Side-chain swaps in a minibinder against a DUF3892 domain-containing protein

The binder covered a patch of strands and loops on a DUF3892 domain-containing protein, where an exposed phenylalanine, valine and proline lay among serines and charged side chains. The structures and binding outcomes here were all computed, with no affinity measurements behind them.

Target sequence: MKATKIKMKPSCYISNNLVEIDEIFVIGCGNEGFFKKEVLHDYLLKNPCSIQVNIAPFPDLFPVVSSNNEKYVRSEPNSTTRDNLLSLPRT

Starting binder, 72 residues: QHYSFSKKMVKKVEDIFAKNPELREQFEKLKAKKMKKFTKEFAKFIAKFAPYLKNDNEDDEFFYMMWYILRQ

In silico complex, binder last:
């Protein structure tokens, strides 16, 4: 499956903070659409390495818990310094 | 490329390990594996540190530090 777009939390459209992503659009499954980050977090715990960012080199999404006990997702770091998840189109 | 990790974050992690010998043991086992991809074990391990982190900046710095140390 591929992540193709992100939706930021209200009033956070220009944020570069991963925890402020609210929803992620996922394709390549029978039920394509925006998913809450908490839903994707729990899915990735059960299905590691199953979702990549749709930007080369297609890094895996990784489930993380913030210092505020908030479930979210990050992209794995790669040989570039780019944050691939935050580089996706925003709606 | 290279991440520069603060001496403050390194010290914080070492203090956590001193107080939590089982976390040190788990860290050393994961480090020896030289993991190239995220696993359920890695995700569960780094989640245990959330109570010790104060804000989003520490969350980010901790994640990158552990990623680069453990992923060889």
């Amino acid at each position: 499956m591929k992540a193709t777009k992100i939706k930021m939390k209200p009033s956070c459209y220009i944020s570069n903070n991963l925890v402020e992503i609210d929803e992620i659009f996922v394709i390549g499954c029978g039920n394509e659409g925006f998913f809450k980050k908490e839903v994707l977090h729990d899915y990735l715990l059960k299905n590691p390495c199953s979702i990549q960012v749709n930007i080369a080199p297609f890094p895996d999404l990784f489930p993380v818990v913030s210092s505020n006990n908030e479930k979210y997702v990050r992209s794995e770091p790669n040989s570039t310094t780019r944050d691939n998840l935050l580089s996706l189109p925003r709606t | 490329q290279h991440y520069s990790f603060s001496k403050k974050m390194v010290k914080k992690v070492e203090d956590i390990f001193a107080k939590n010998p089982e976390l040190r043991e788990q860290f050393e086992k994961l480090k020896a594996k030289k993991m190239k991809k995220f696993t359920k074990e890695f995700a569960k391990f780094i989640a245990k540190f959330a109570p010790y982190l104060k804000n989003d900046n520490e969350d980010d710095e901790f994640f990158y530090m552990m990623w680069y140390i453990l992923r060889q």

The binder made contact mainly through its third and fourth helices. Each mutant was compared with the parent sequence, meaning the best design up to that point.

1. Four binder swaps came together: F to A at position 42, L to H at 53, D to Y at 60 and Y to W at 68. On the target, the old residues respectively rested on F62, grazed S67, formed a salt bridge with R74 and leaned on P77. What the set produced was much weaker predicted binding. No reliable placement emerged, and no single swap could be blamed.

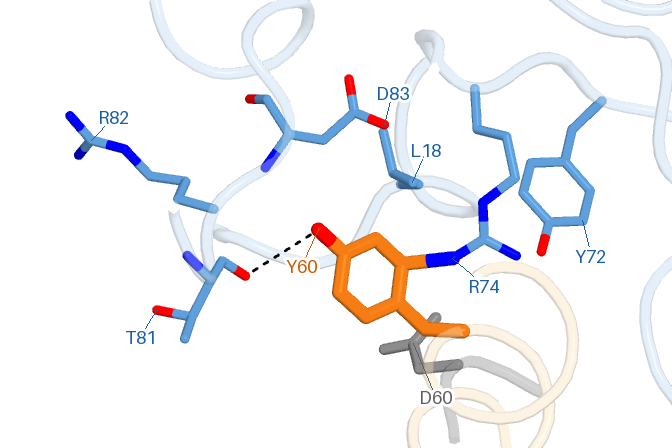
D to Y at binder position 60 near target Y72, R74 and T81, with the old side chain gray, the new one orange and target residues blue. Dashes in these pictures mark polar contacts in a single prediction; the text goes by what most predictions agree on, which may be fewer bonds.

2. K to P at position 37 replaced a helix 3 lysine lying against target C49. The mutation compromised predicted affinity. Proline made no lasting contact and, lacking a backbone NH, may also have disturbed the helix.

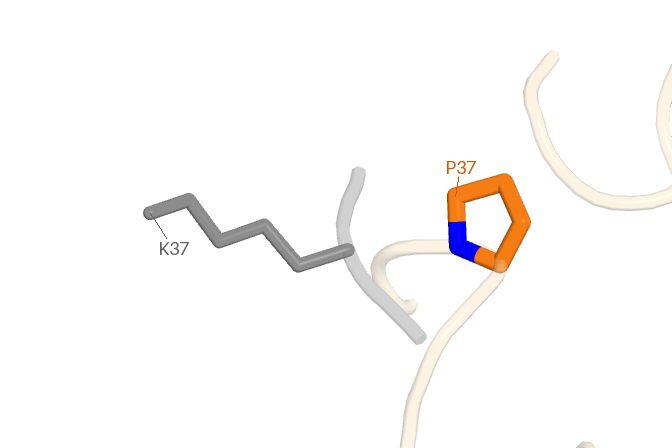
K to P at position 37, with the old binder overlaid on the new pose and no target residue close enough to draw.

3. D to E at position 59 lengthened a helix 4 aspartate that touched target S66 and hydrogen-bonded to both the backbone and side chain of S67. Relative to the parent sequence, this greatly weakened the modelled association. The binder found no dependable pose, perhaps because the extra methylene carried the carboxylate past its partners.

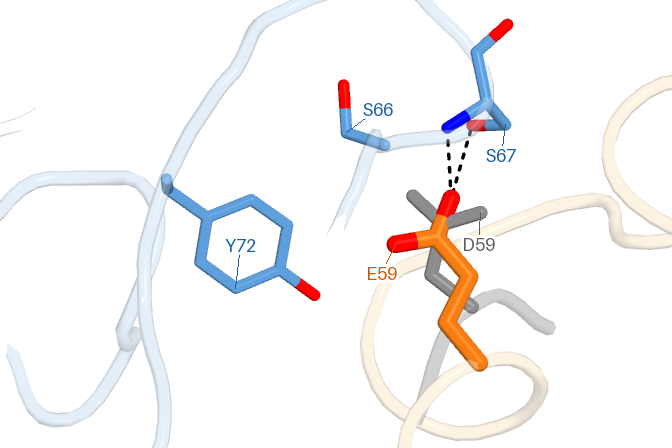
D to E at position 59, beside target S66, S67 and Y72.

4. Y to K at position 64 replaced a helix 4 tyrosine that hydrogen-bonded to target R74 and lay on P77. The predicted result was an improvement, and the swap was kept. Lysine still touched P77 but put a positive charge near R74, while binder F42 left target F62. These contacts did not explain the gain.

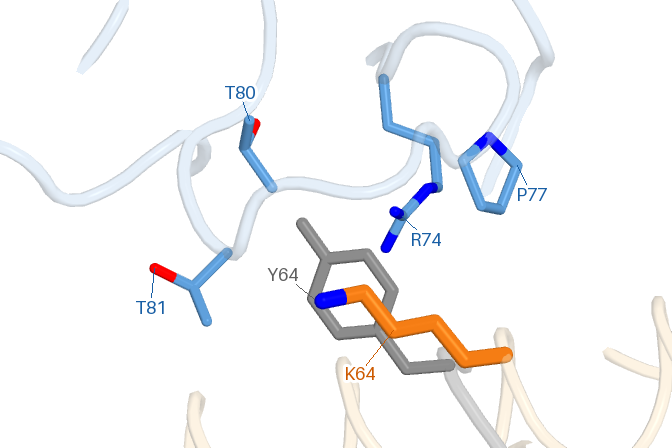
Y to K at position 64, near target R74, P77, T80 and T81.

5. D to E at position 60 altered the helix 4 residue salt-bridged to target R74. This made a far worse binder in the prediction. Glutamate touched R74 without forming the bridge, suggesting that the pairing depended on length as well as charge.

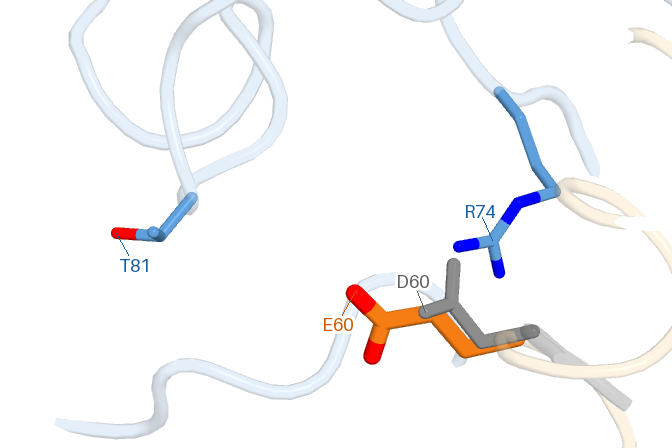
D to E at position 60, with target R74 and T81.

6. W to F at position 67 shrank a helix 4 ring that sat against target F62, E76 and P77. For this mutant, predicted binding was lower. Phenylalanine reached the same three residues, though it possibly covered them less fully.

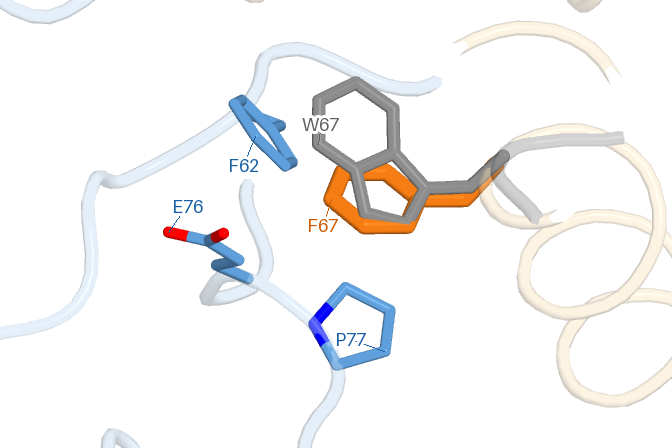
W to F at position 67, against target F62, E76 and P77.

7. F to A at position 38 removed a helix 3 ring resting on target F62 and P63. What followed was weaker computed binding. Alanine held no contact. Binder T39 moved against target P48 and F62, and binder F42 returned to target F62, apparently without making up for the ring.

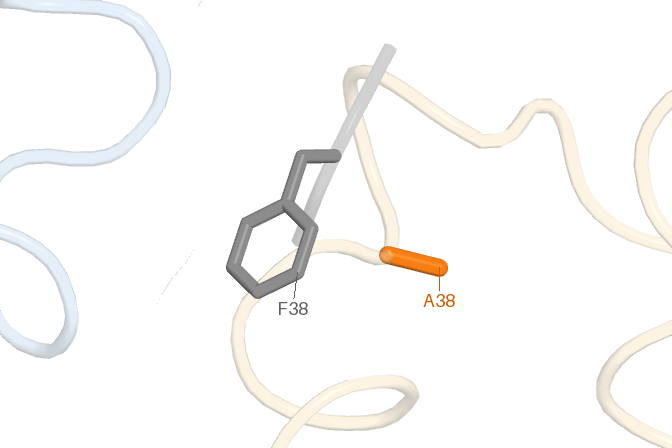
F to A at position 38, with the old binder overlaid on the new pose and no target residue in drawing range.

8. L to F at position 53 enlarged a loop residue that only brushed target S67. The mutation severely compromised predicted affinity. The model could not place the binder reliably; the ring may have upset the loop, whose N55 hydrogen-bonded through its backbone to target S67.

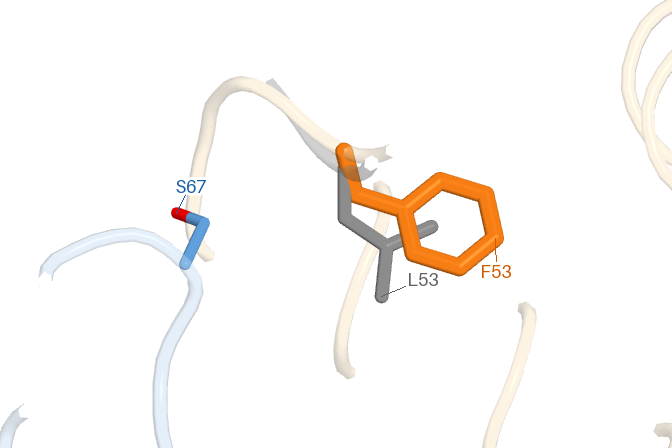
L to F at position 53, near target S67.

9. T to K at position 39 changed a helix 3 residue with no persistent target contact. Relative to the parent sequence, it strengthened the modelled association and was carried forward. Lysine lay along target C49 and F62 and formed salt bridges with target D60 and E76, the likely source of the gain. The pose also shifted: binder K40, F42 and A43 met target P48, F62 and P63 respectively, while binder F38 lost contact and K40 left target L45.

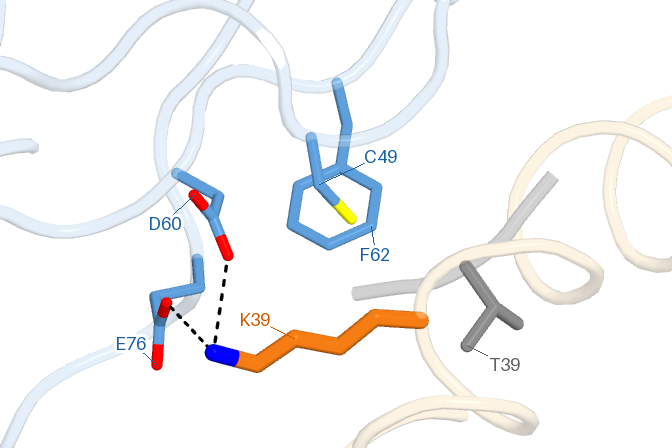
T to K at position 39, with the old binder overlaid on the new pose, among target C49, D60, F62 and E76.

10. D to N at position 59 neutralized the aspartate hydrogen-bonded to target S67. The prediction amounted to a setback. Asparagine only skimmed target V65, S66 and S67, and binder N55 lost its bond to S67. Binder D56 switched its hydrogen bonding from target N17 to S67, which seemingly fell short of compensating in this parent.

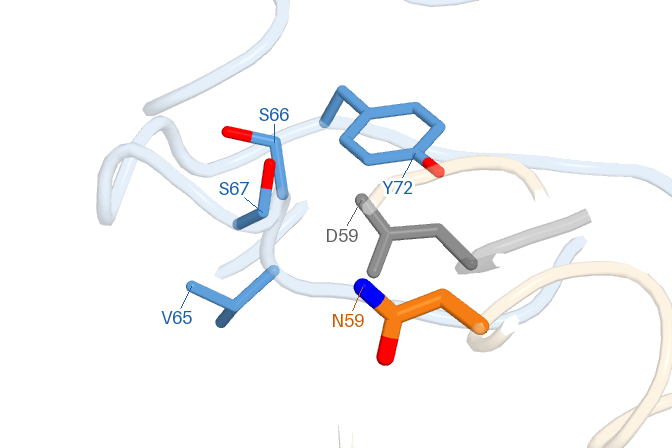
D to N at position 59, beside target V65, S66, S67 and Y72.

11. F to L at position 63 replaced a helix 4 ring nestled among target F62, V64, R74 and P77. The modelled result was a far worse binder. Leucine kept R74 and P77 but missed F62 and V64, so it was probably too small to span this hydrophobic patch.

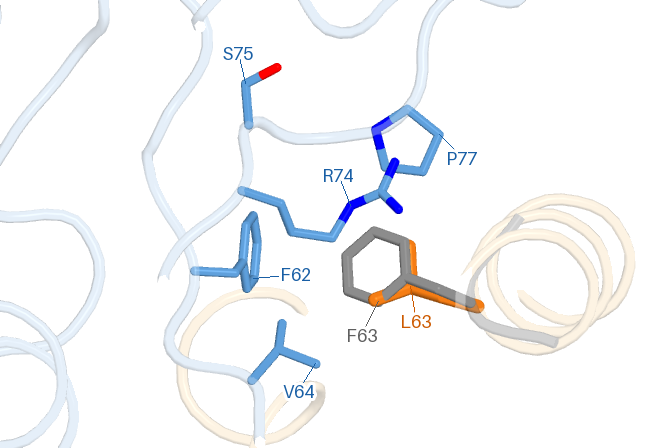
F to L at position 63, among target F62, V64, R74, S75 and P77.

12. L to F at position 53 was tried on the newer parent, where leucine still grazed target S67. For this mutant, expected binding was much lower. Phenylalanine grazed S67 too, so direct contacts offered no explanation, though an effect on loop shape remained plausible.

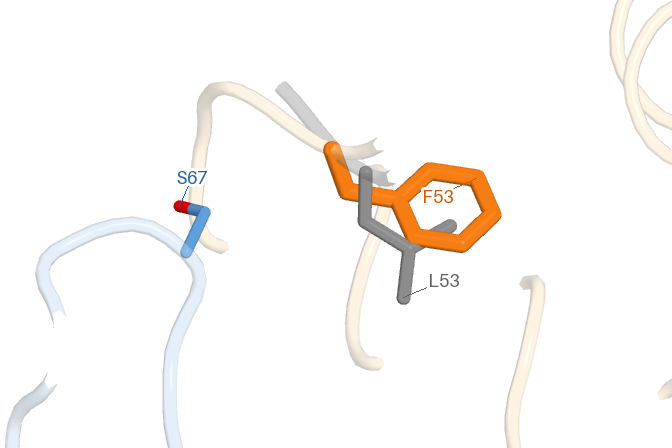
L to F at position 53, alongside target S67.

13. K to M at position 39 replaced the lysine that touched target C49 and F62 and paired with target D60 and E76. What this produced was far weaker predicted binding. Methionine, similar in length but uncharged, lay against target P48, C49 and F62 without either salt bridge, pointing to charge as the lysine's main contribution.

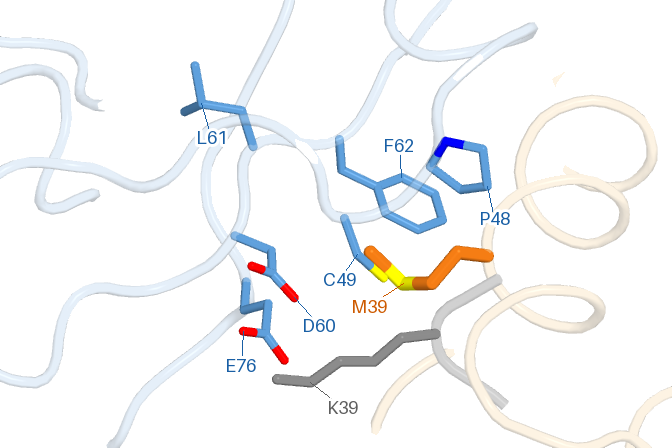
K to M at position 39, with target P48, C49, D60, L61, F62 and E76.

14. This mutant combined F to A at position 38, P to K at 51, M to L at 65 and W to F at 67. Only the tryptophan had held steady contacts, with target F62, E76 and P77. The combination boosted predicted affinity, and all four swaps were kept. F67 retained those contacts, and the other three made none. Binder K39 traded contact with target C49 for packing on target D60, as binder K40 took up C49 and K64 regained target P77. No swap could be credited alone. Those at 38 and 67 had each hurt an earlier parent, but F38 had since left the interface, which may have made it dispensable.

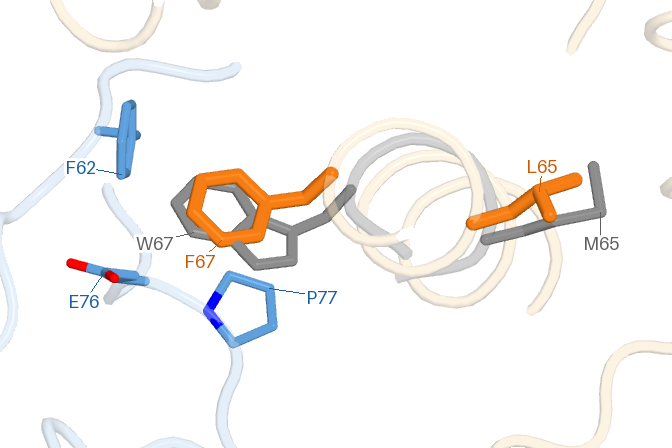
W to F at position 67 and M to L at 65, with target F62, E76 and P77.

15. D to N at position 59 was repeated, with the aspartate still bonded to target S67. Relative to the current parent sequence, it left the modelled association about the same and was not adopted. Asparagine again made only glancing contact. Binder D56 bonded to the backbone of target S67 and also touched S66, perhaps compensating better this time.

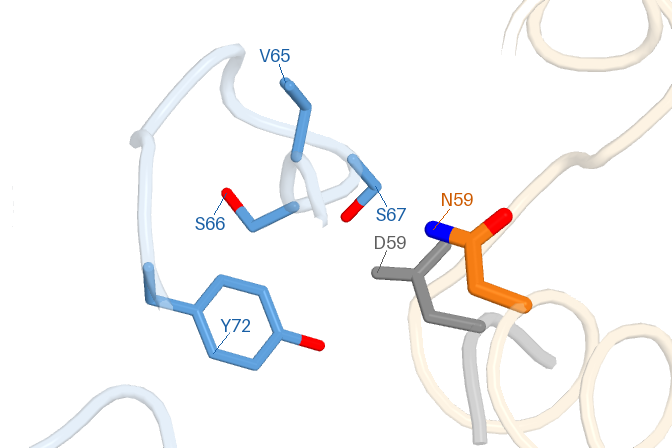
D to N at position 59, near target V65, S66, S67 and Y72.

16. M to I at position 35 changed a helix 3 residue that had no regular contact with the target. The predicted change was neutral, and the parent stayed. Isoleucine made no steady contact either, which probably explained the indifference.

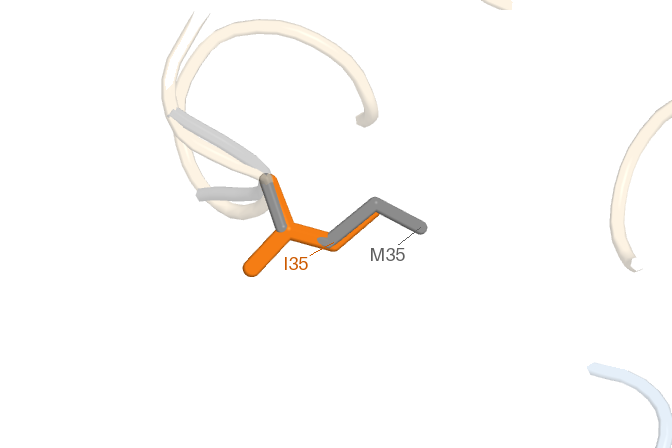
M to I at position 35, with no target residue near enough to show.

17. F to L at position 63 again removed the ring set among target F62, V64, R74 and P77. Prediction: a much worse binder. This time no trustworthy pose was found, reinforcing the inference that the ring anchored the interface.

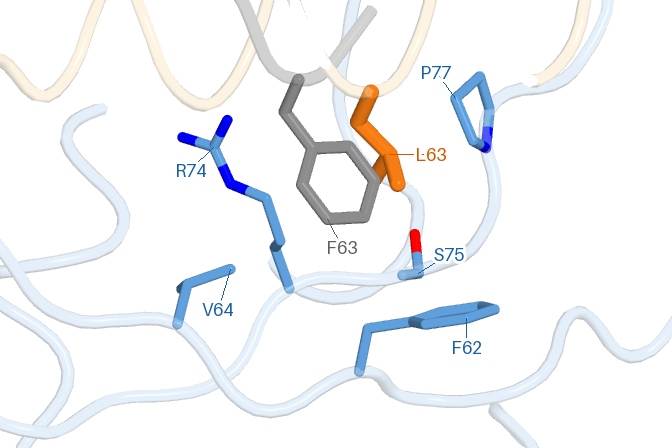
F to L at position 63, next to target F62, V64, R74, S75 and P77.

18. Four swaps were combined: K to T at position 39, K to D at 54, D to P at 59 and F to W at 67. On the target, the old residues respectively bridged D60 and E76, brushed S67, hydrogen-bonded to S67, and rested on F62, E76 and P77. For this set, predicted binding was far lower. Binder T39 and D54 held no contacts, P59 merely grazed target Y72, and W67 kept the same partners. Losing the salt bridges and hydrogen bonds together was a likely cause, though no swap was isolated.

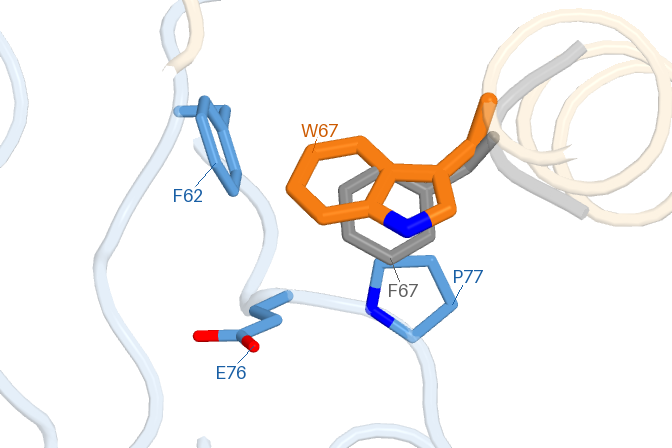
F to W at position 67, against target F62, E76 and P77.

19. This mutant carried Q to L at position 1, K to L at 40, D to T at 56 and F to A at 67. On the target, the glutamine had skimmed S79, the lysine lay on P48 and C49, the aspartate bonded to N17 and touched V19, and the phenylalanine covered F62, E76 and P77. What the swaps produced was much weaker computed binding. With no credible pose, their effects could not be separated.

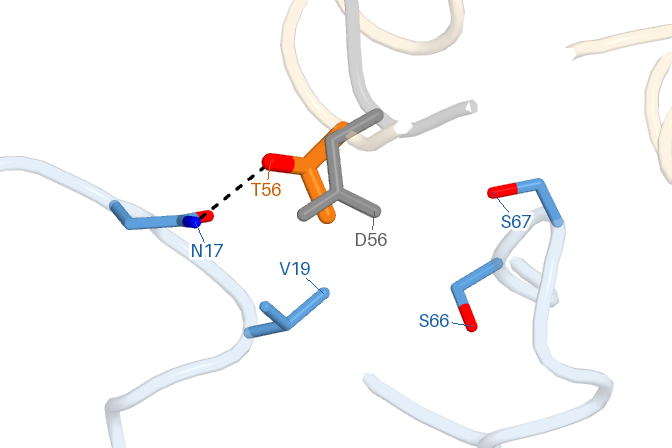
D to T at position 56, near target N17, V19, S66 and S67.

The best design was mutant 14, predicted to bind far better than the start, with a confidently modelled interface. It carried A38, K39, K51, K64, L65 and F67.

Final binder: QHYSFSKKMVKKVEDIFAKNPELREQFEKLKAKKMKKAKKEFAKFIAKFAKYLKNDNEDDEFFKLMFYILRQ

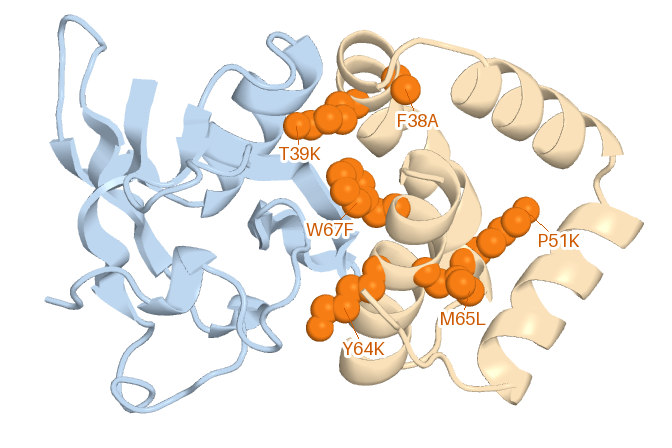
The final complex, with the target pale blue, the binder pale orange and side chains that differ from the start as orange spheres.

The predictions favored a hydrophobic center flanked by well-fitted polar groups. Binder position 63 needed its phenylalanine against target F62, V64, R74 and P77, supported by a ring at 67, where the preference between F and W remained unsettled. Around it, they favored lysine at 39 for target D60 and E76, aspartate at 60 for target R74, and aspartate at 59 for target S67, although asparagine was tolerated at 59 in one parent. Lysine beat tyrosine at 64 for unclear reasons. The swaps to avoid, by these predictions, were glutamate at 59 or 60, leucine at 63, an uncharged residue at 39, phenylalanine at 53 and proline at 37.